A binder for this site on phage Holliday junction resolvase has to satisfy several kinds of chemistry at once. An exposed strand carries basic and acidic side chains close together, while the neighbouring loops and helix mix aromatic rings with polar groups. The binder here is a nanobody. All structures and binding effects described are computed predictions, not measurements.

Target sequence: MKKRIEIFYLENDKNLGNPKGSSRPRFSGGGHTYMPAPYVKHKKFVAEQLPDLMIDKPIRLTIEFYFKPSKSWPKHKKESHIGQPHSIKPDIDNLLKTILDAGNNKLWTDDVLISEIRTFKKWDSVARTVLIIEELNNDEQDV

Starting nanobody: EVQLVESGGGVVQPGGSLRLSCVASRINFSLYEMAWYRQTPGNQRDWLATITHKGLTFYADSVKGRFTVSRDNAKNTVYLQMNSLRPEDTALYYCRDSLDDYWGQGTLVTVSS

In silico complex, binder last:
């Protein structure tokens, strides 16, 4: 079984306009940890676009991150970046963590089921994140 | 097997409107993100609009403000309302089931005087 999900972002939004990396936890006075509000809002926005698949089998996950160039860039700069590797912040491991956190107990029952990951980040004219989920042990009916 | 059937295409004058429909079969439609694309001869399919399973909508810059995507989960149908049509909107229009990555056969829209 193979599932494909597209996550879209809002134009001209600082926190919701492109894929966003996971933030480090913050410490409160009293020893508790919390996540910064911009990250929490972003993760919720991503999670609300995800179907409740609750896959309970081992999976291969492919995650494609597409970043839209800044609106302030000259037109020729925007055009020359489309399709090219995205090589600035945020780091791809932080981007991955956001998706794994949003998908846990929603797309799959537990992150431990993810046994293979392929991921990249690129520039594109449309900001989005594409998830491709393949079941590894019971795909015989799909082949 | 998922089947997607587009309808509602036709010939319309510039400035006119059309409403496209896409009926999906044999899926739990309420889980599905649905999208509209269009294609002119010799070109790749261009993304136009997406509606999520919960009804959130996203649009390509070229159609924002003119096109509206909507869904009726009771009828397993997604719609594309196209207003203020231009000659450059002439294309074969496809719906897509993004979750299982299925495409319909397309419906032709021709905008000409």
């Amino acid at each position: 079984m193979k599932k494909r999900i597209e996550i879209f972002y809002l134009e001209n939004d600082k926190n919701l306009g492109n894929p966003k990396g996971s933030s480090r936890p913050r410490f409160s006075g009293g020893g508790h940890t919390y996540m910064p509000a911009p990250y929490v809002k972003h993760k919720k926005f991503v999670a609300e676009q995800l179907p409740d698949l609750m896959i309970d089998k081992p999976i291969r996950l492919t995650i494609e991150f597409y970043f839209k160039p800044s609106k302030s860039w000259p037109k020729h700069k925007k055009e020359s970046h489309i399709g090219q590797p995205h090589s600035i912040k945020p780091d791809i491991d932080n981007l991955l963590k956001t998706i794994l956190d949003a998908g846990n107990n929603k797309l799959w029952t537990d992150d431990v089921l993810i046994s293979e990951i392929r991921t990249f980040k690129k520039w594109d004219s449309v900001a989005r994140t594409v998830l491709i989920i393949e079941e590894l042990n019971n795909d015989e009916q799909d082949v | 097997e998922v089947q997607l059937v587009e309808s509602g295409g036709g010939v319309v004058q510039p400035g006119g409107s059309l409403r496209l429909s896409c009926v999906a079969s044999r899926i739990n439609f309420s889980l599905y993100e649905m999208a509209w694309y269009r294609q002119t001869p010799g070109n790749q399919r261009d993304w136009l609009a997406t509606i999520t399973h919960k009804g959130l909508t996203f649009y390509a810059d070229s159609v924002k403000g003119r096109f509206t995507v909507s869904r009726d989960n009771a009828k397993n149908t997604v719609y594309l309302q196209m207003n203020s049509l231009r000659p450059e909107d002439t294309a074969l229009y496809y719906c897509r089931d993004s979750l299982d990555d299925y495409w319909g056969q397309g419906t032709l829209v021709t905008v000409s005087s």

Numbering is sequential along each chain, with no antibody scheme. Initially, the binder's CDR3 lies along target residues Lys3 to Ile5, and CDR1 meets Glu6. CDR2 and framework Trp47 cover a target patch that includes Phe8, Phe45 and Gln49. Each step makes a substitution in the reference, meaning the best design so far, and is judged against it.

If Arg96Leu is engineered into CDR3, the target is predicted to find the binder a far looser partner. Arg96 sits near the target's Arg4, so removing its charge might seem a relief, yet the leucine variant cannot be placed reliably on the target. The contacts do not explain this, and the arginine stays.

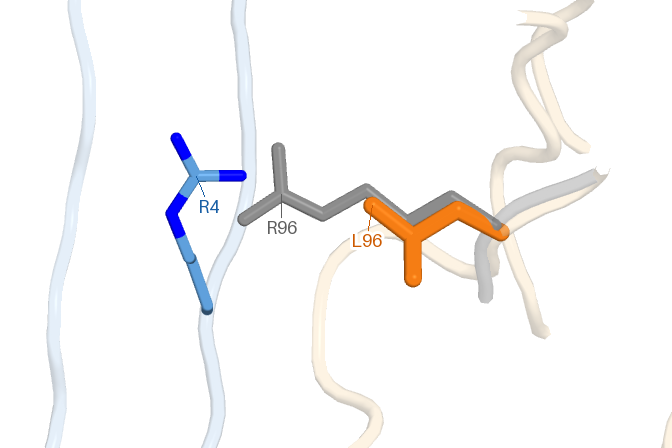
Arg96Leu is overlaid on the earlier pose near target Arg4, with the old side chain gray, the new one orange and the target blue. Each close-up shows one of several predicted models, with close polar atoms joined by dashes; the discussion ignores those that don't recur across predictions.

With Ser98Thr, also in CDR3, predicted binding goes up, and this variant becomes the reference. Serine and threonine both only graze the target's Arg4 and Glu6, so no new contact accounts for the gain. The branched threonine may steady the loop.

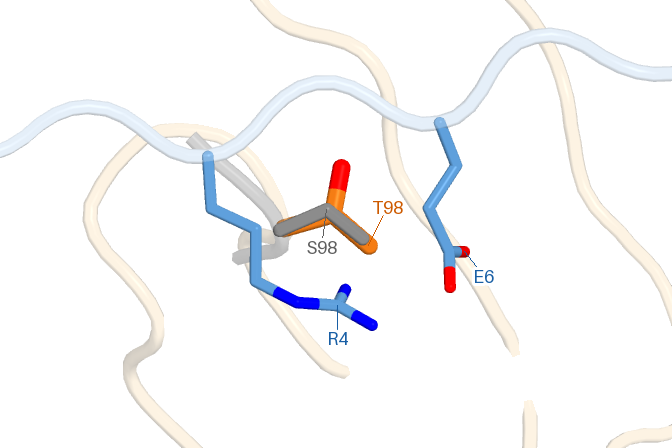
Ser98Thr is shown with target Arg4 and Glu6.

Following Thr98Arg, the nanobody is expected to bind far more weakly. Threonine's light touch on target Arg4 and Glu6 gives way to a complex with no dependable geometry. Arginine could in principle pair with Glu6, but it may be too long for the space or repelled by Arg4. Thr98 is kept.

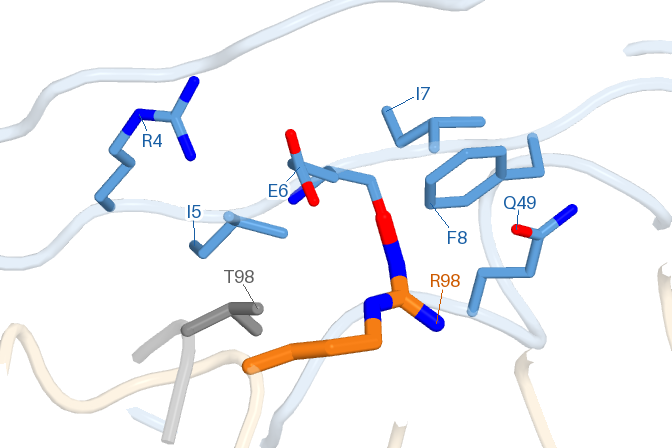
Thr98Arg is shown with target Arg4 through Phe8 and Gln49.

All told, the Arg96Gly variant binds far more weakly in the model and is dropped. Deleting the side chain removes the positive charge beside target Arg4, but again no convincing complex forms. Since leucine also fails, glycine's flexibility is unlikely to be the whole cause.

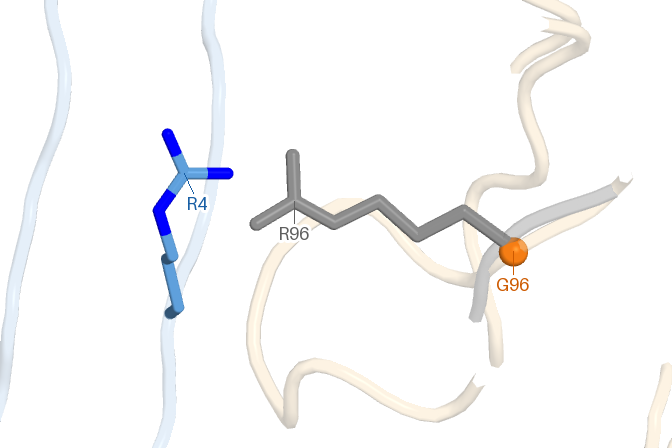
Arg96Gly is overlaid on the earlier pose beside target Arg4.

Putting His53Val into CDR2 makes the binder a looser predicted partner. Histidine rests against the target's Gln49 and Leu50, whereas valine only brushes the stretch from Glu48 to Pro51. The binder's Lys54 picks up packing against target Glu48, apparently too little to make up for the lost ring. The reference stands.

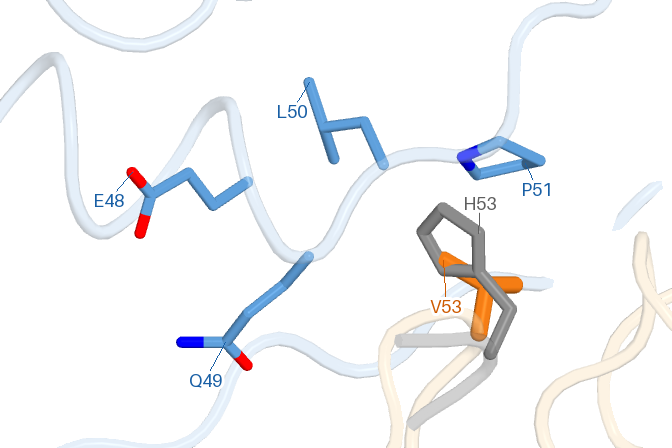
His53Val is shown with target Glu48, Gln49, Leu50 and Pro51.

As for Phe58Glu in CDR2, computed binding goes down sharply. The phenylalanine lies against the target's Phe8, Tyr9, Leu10, Phe45 and Gln49, while the glutamate variant finds no trustworthy binding mode. Burying a carboxylate in this largely nonpolar patch is probably costly, and Phe58 remains.

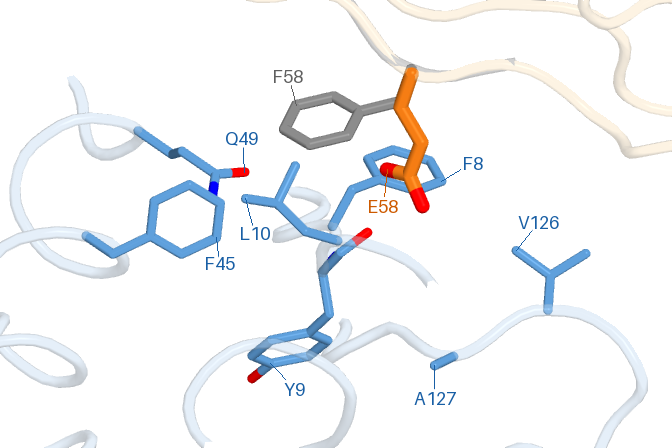
Phe58Glu is overlaid on the earlier pose among target residues including Phe8, Tyr9, Leu10, Phe45 and Gln49.

After Arg96Glu, the nanobody is predicted to hold the target far more weakly. Reversing the charge should on paper attract target Arg4, but the placement of the binder becomes uncertain. With nonpolar, minimal and acidic replacements all failing, I suspect that arginine supports the binder's own loop structure. It is retained.

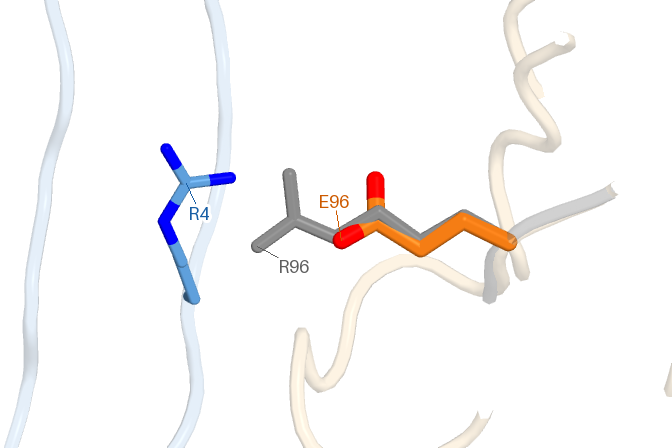
Arg96Glu is overlaid on the earlier pose next to target Arg4.

On balance, the His53Lys variant is computed to bind more weakly and is set aside. Lysine trades histidine's packing on target Gln49 and Leu50 for a hydrogen bond to the Leu50 backbone. It also replaces the binder's Lys54 as the positive charge near target Lys106. Elsewhere, binder Leu99 gains contact with target Pro51, and binder Phe58 loses Gln49. As with valine, the missing ring packing seems to outweigh what is gained.

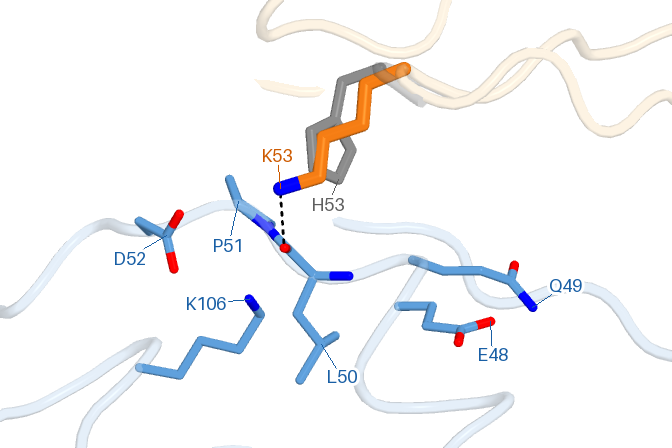
His53Lys is shown with target Glu48 through Asp52 and Lys106.

If Thr98Asp is introduced, the target is expected to find a much looser partner. Threonine sits lightly by target Arg4 and Glu6, but with aspartate there is no well-defined complex. Both charges have now failed here, perhaps because each meets a like charge on this mixed strand. Threonine carries forward.

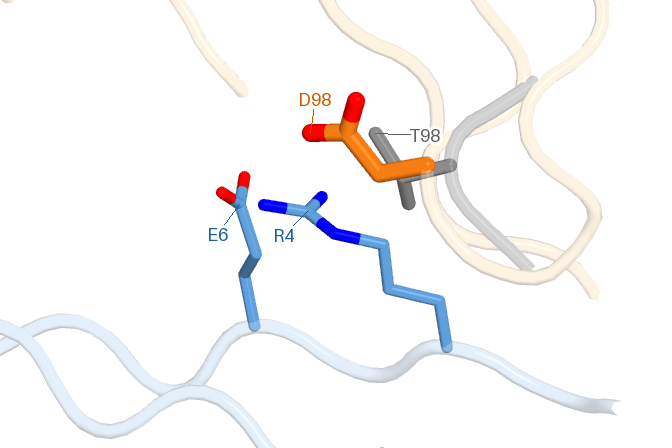
Thr98Asp is overlaid on the earlier pose with target Arg4 and Glu6.

With Thr52Gly in CDR2, predicted binding stays about where it was. Threonine's packing against target Gln49 disappears, glycine makes no lasting contact, and binder Phe58 loses touch with target Tyr9. Those contacts appear to be worth little. With no clear gain, the reference keeps Thr52.

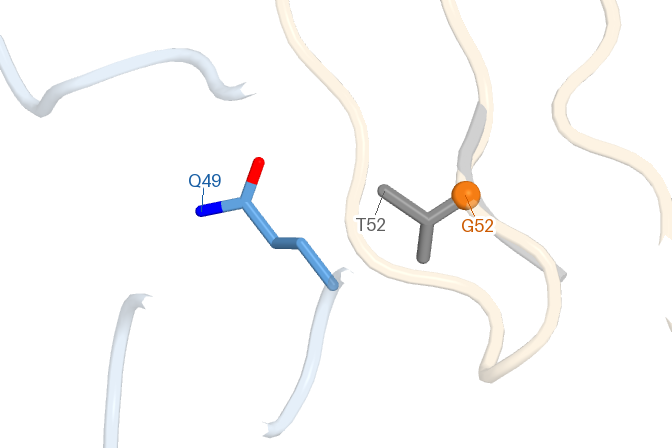
Thr52Gly is shown with target Gln49.

Following Tyr32Asp in CDR1, the modelled binder holds the target more strongly, and the substitution joins Ser98Thr in the reference. Tyrosine only skims target Lys3, aspartate has no persistent partner, and binder Phe58 again lets go of target Tyr9. The contacts offer no explanation, although longer-range attraction to the target's basic N-terminal stretch is plausible.

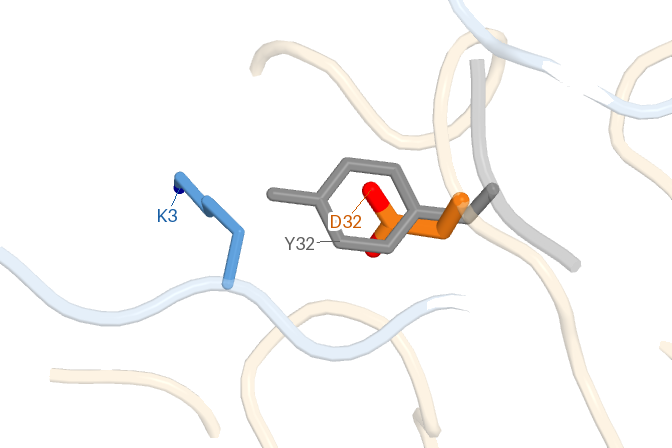
Tyr32Asp is shown with target Lys3.

Overall, His53Val made in this updated reference is predicted to bind more weakly. Here histidine lies against target Gln49, Leu50 and Pro51 and hydrogen-bonds to the Leu50 backbone. Valine, shorter and without a polar side chain, sustains none of this, so His53 stays.

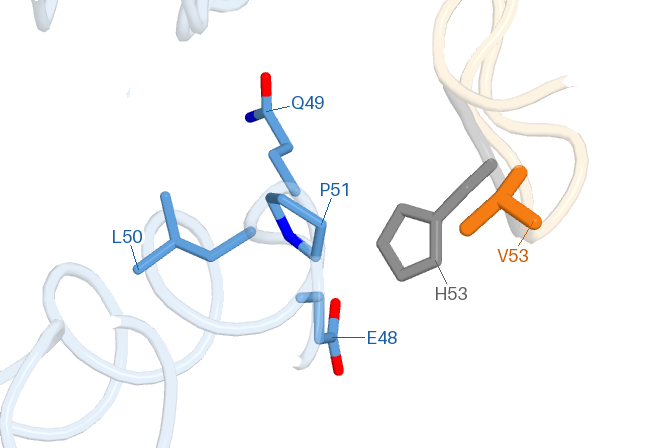
His53Val is shown beside target Glu48 through Pro51.

Building Glu33Gln into CDR1 gives the target a tighter predicted partner, and this becomes the reference. Glutamate packs against target Glu6 and hydrogen-bonds to its backbone, but brings two negative charges together. Glutamine keeps both interactions without the charge, and binder Thr98 now settles against Glu6 too. Relief of repulsion with the shape preserved is the likely reason.

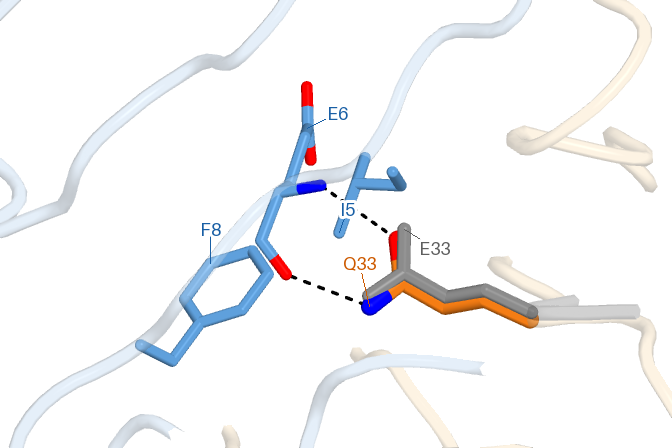
Glu33Gln is shown with target Ile5, Glu6 and Phe8.

For Phe58Leu, computed binding falls steeply. Phenylalanine spans target Phe8, Phe45 and Gln49, whereas leucine holds only Phe8. Binder Leu56 takes up contact with Gln49, and binder Thr98 loses its packing on target Glu6. Taken with the glutamate result, this suggests that the patch needs the ring's breadth as well as its nonpolar character. Phe58 is kept.

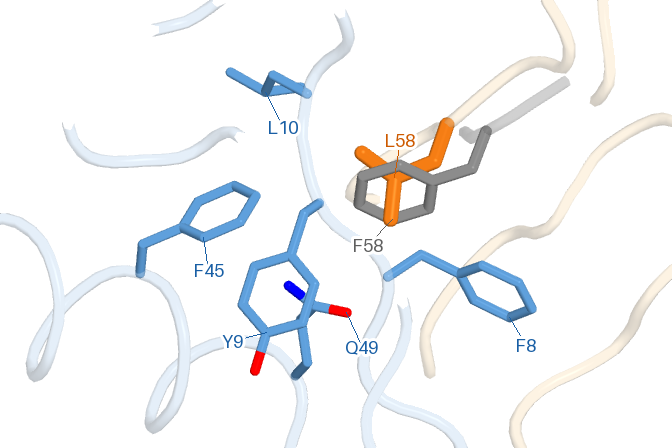
Phe58Leu is shown with target Phe8, Tyr9, Leu10, Phe45 and Gln49.

After Leu56Ala in CDR2, the nanobody is expected to bind about as strongly as before. Leucine makes only glancing contact with target Gln49 and alanine makes none that lasts, so there is presumably little to lose. The reference is unchanged.

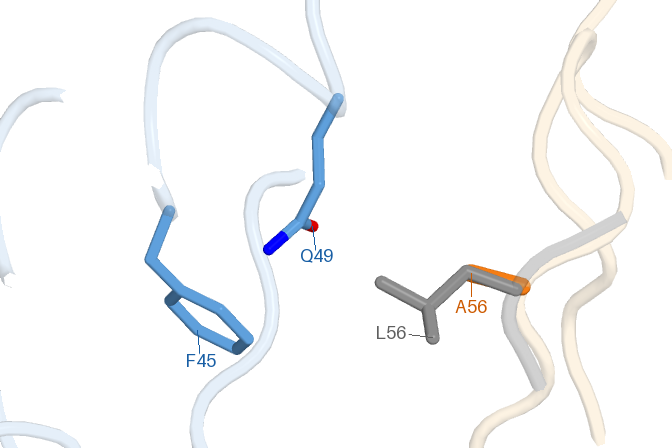
Leu56Ala is shown with target Phe45 and Gln49.

The best design overall is Tyr32Asp/Glu33Gln/Ser98Thr. It is predicted to bind far better than the starting nanobody, and its interface is modelled with confidence.

Final sequence: EVQLVESGGGVVQPGGSLRLSCVASRINFSLDQMAWYRQTPGNQRDWLATITHKGLTFYADSVKGRFTVSRDNAKNTVYLQMNSLRPEDTALYYCRDTLDDYWGQGTLVTVSS

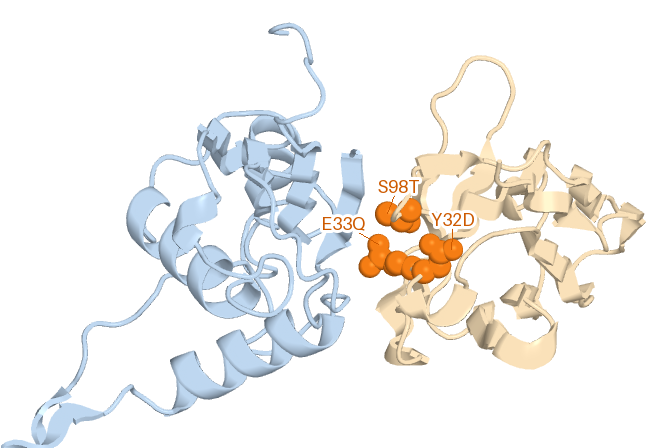
The whole final complex is shown with the target pale blue, the binder pale orange and the Tyr32Asp/Glu33Gln/Ser98Thr side chains as orange spheres.

For this target, the predictions favor two rings in CDR2: Phe58 across the target's Phe8, Phe45 and Gln49, and His53 against its Gln49 to Pro51. Facing target Glu6, they favor neutral polar side chains, glutamine at binder position 33 and a compact threonine at 98. They also prefer aspartate at 32 and arginine at 96, though direct contacts explain neither. The side chains at binder positions 52 and 56 can each be trimmed with little effect.

Other parts of the modelled interface are untested by substitution. Binder Trp47 and Thr50 cover target Phe8, and binder Leu99 packs against target Lys3 and Ile5 while pairing backbones with Arg4. Binder Asp100 and Asp61 form salt bridges to target Lys3 and Lys68, respectively.

In the binder, the predictions argue against a charge of either sign at 98, an acid at 33 or 58, aliphatic or lysine replacements for His53, and leucine in place of Phe58. They also warn against removing Arg96 merely because a like charge lies nearby.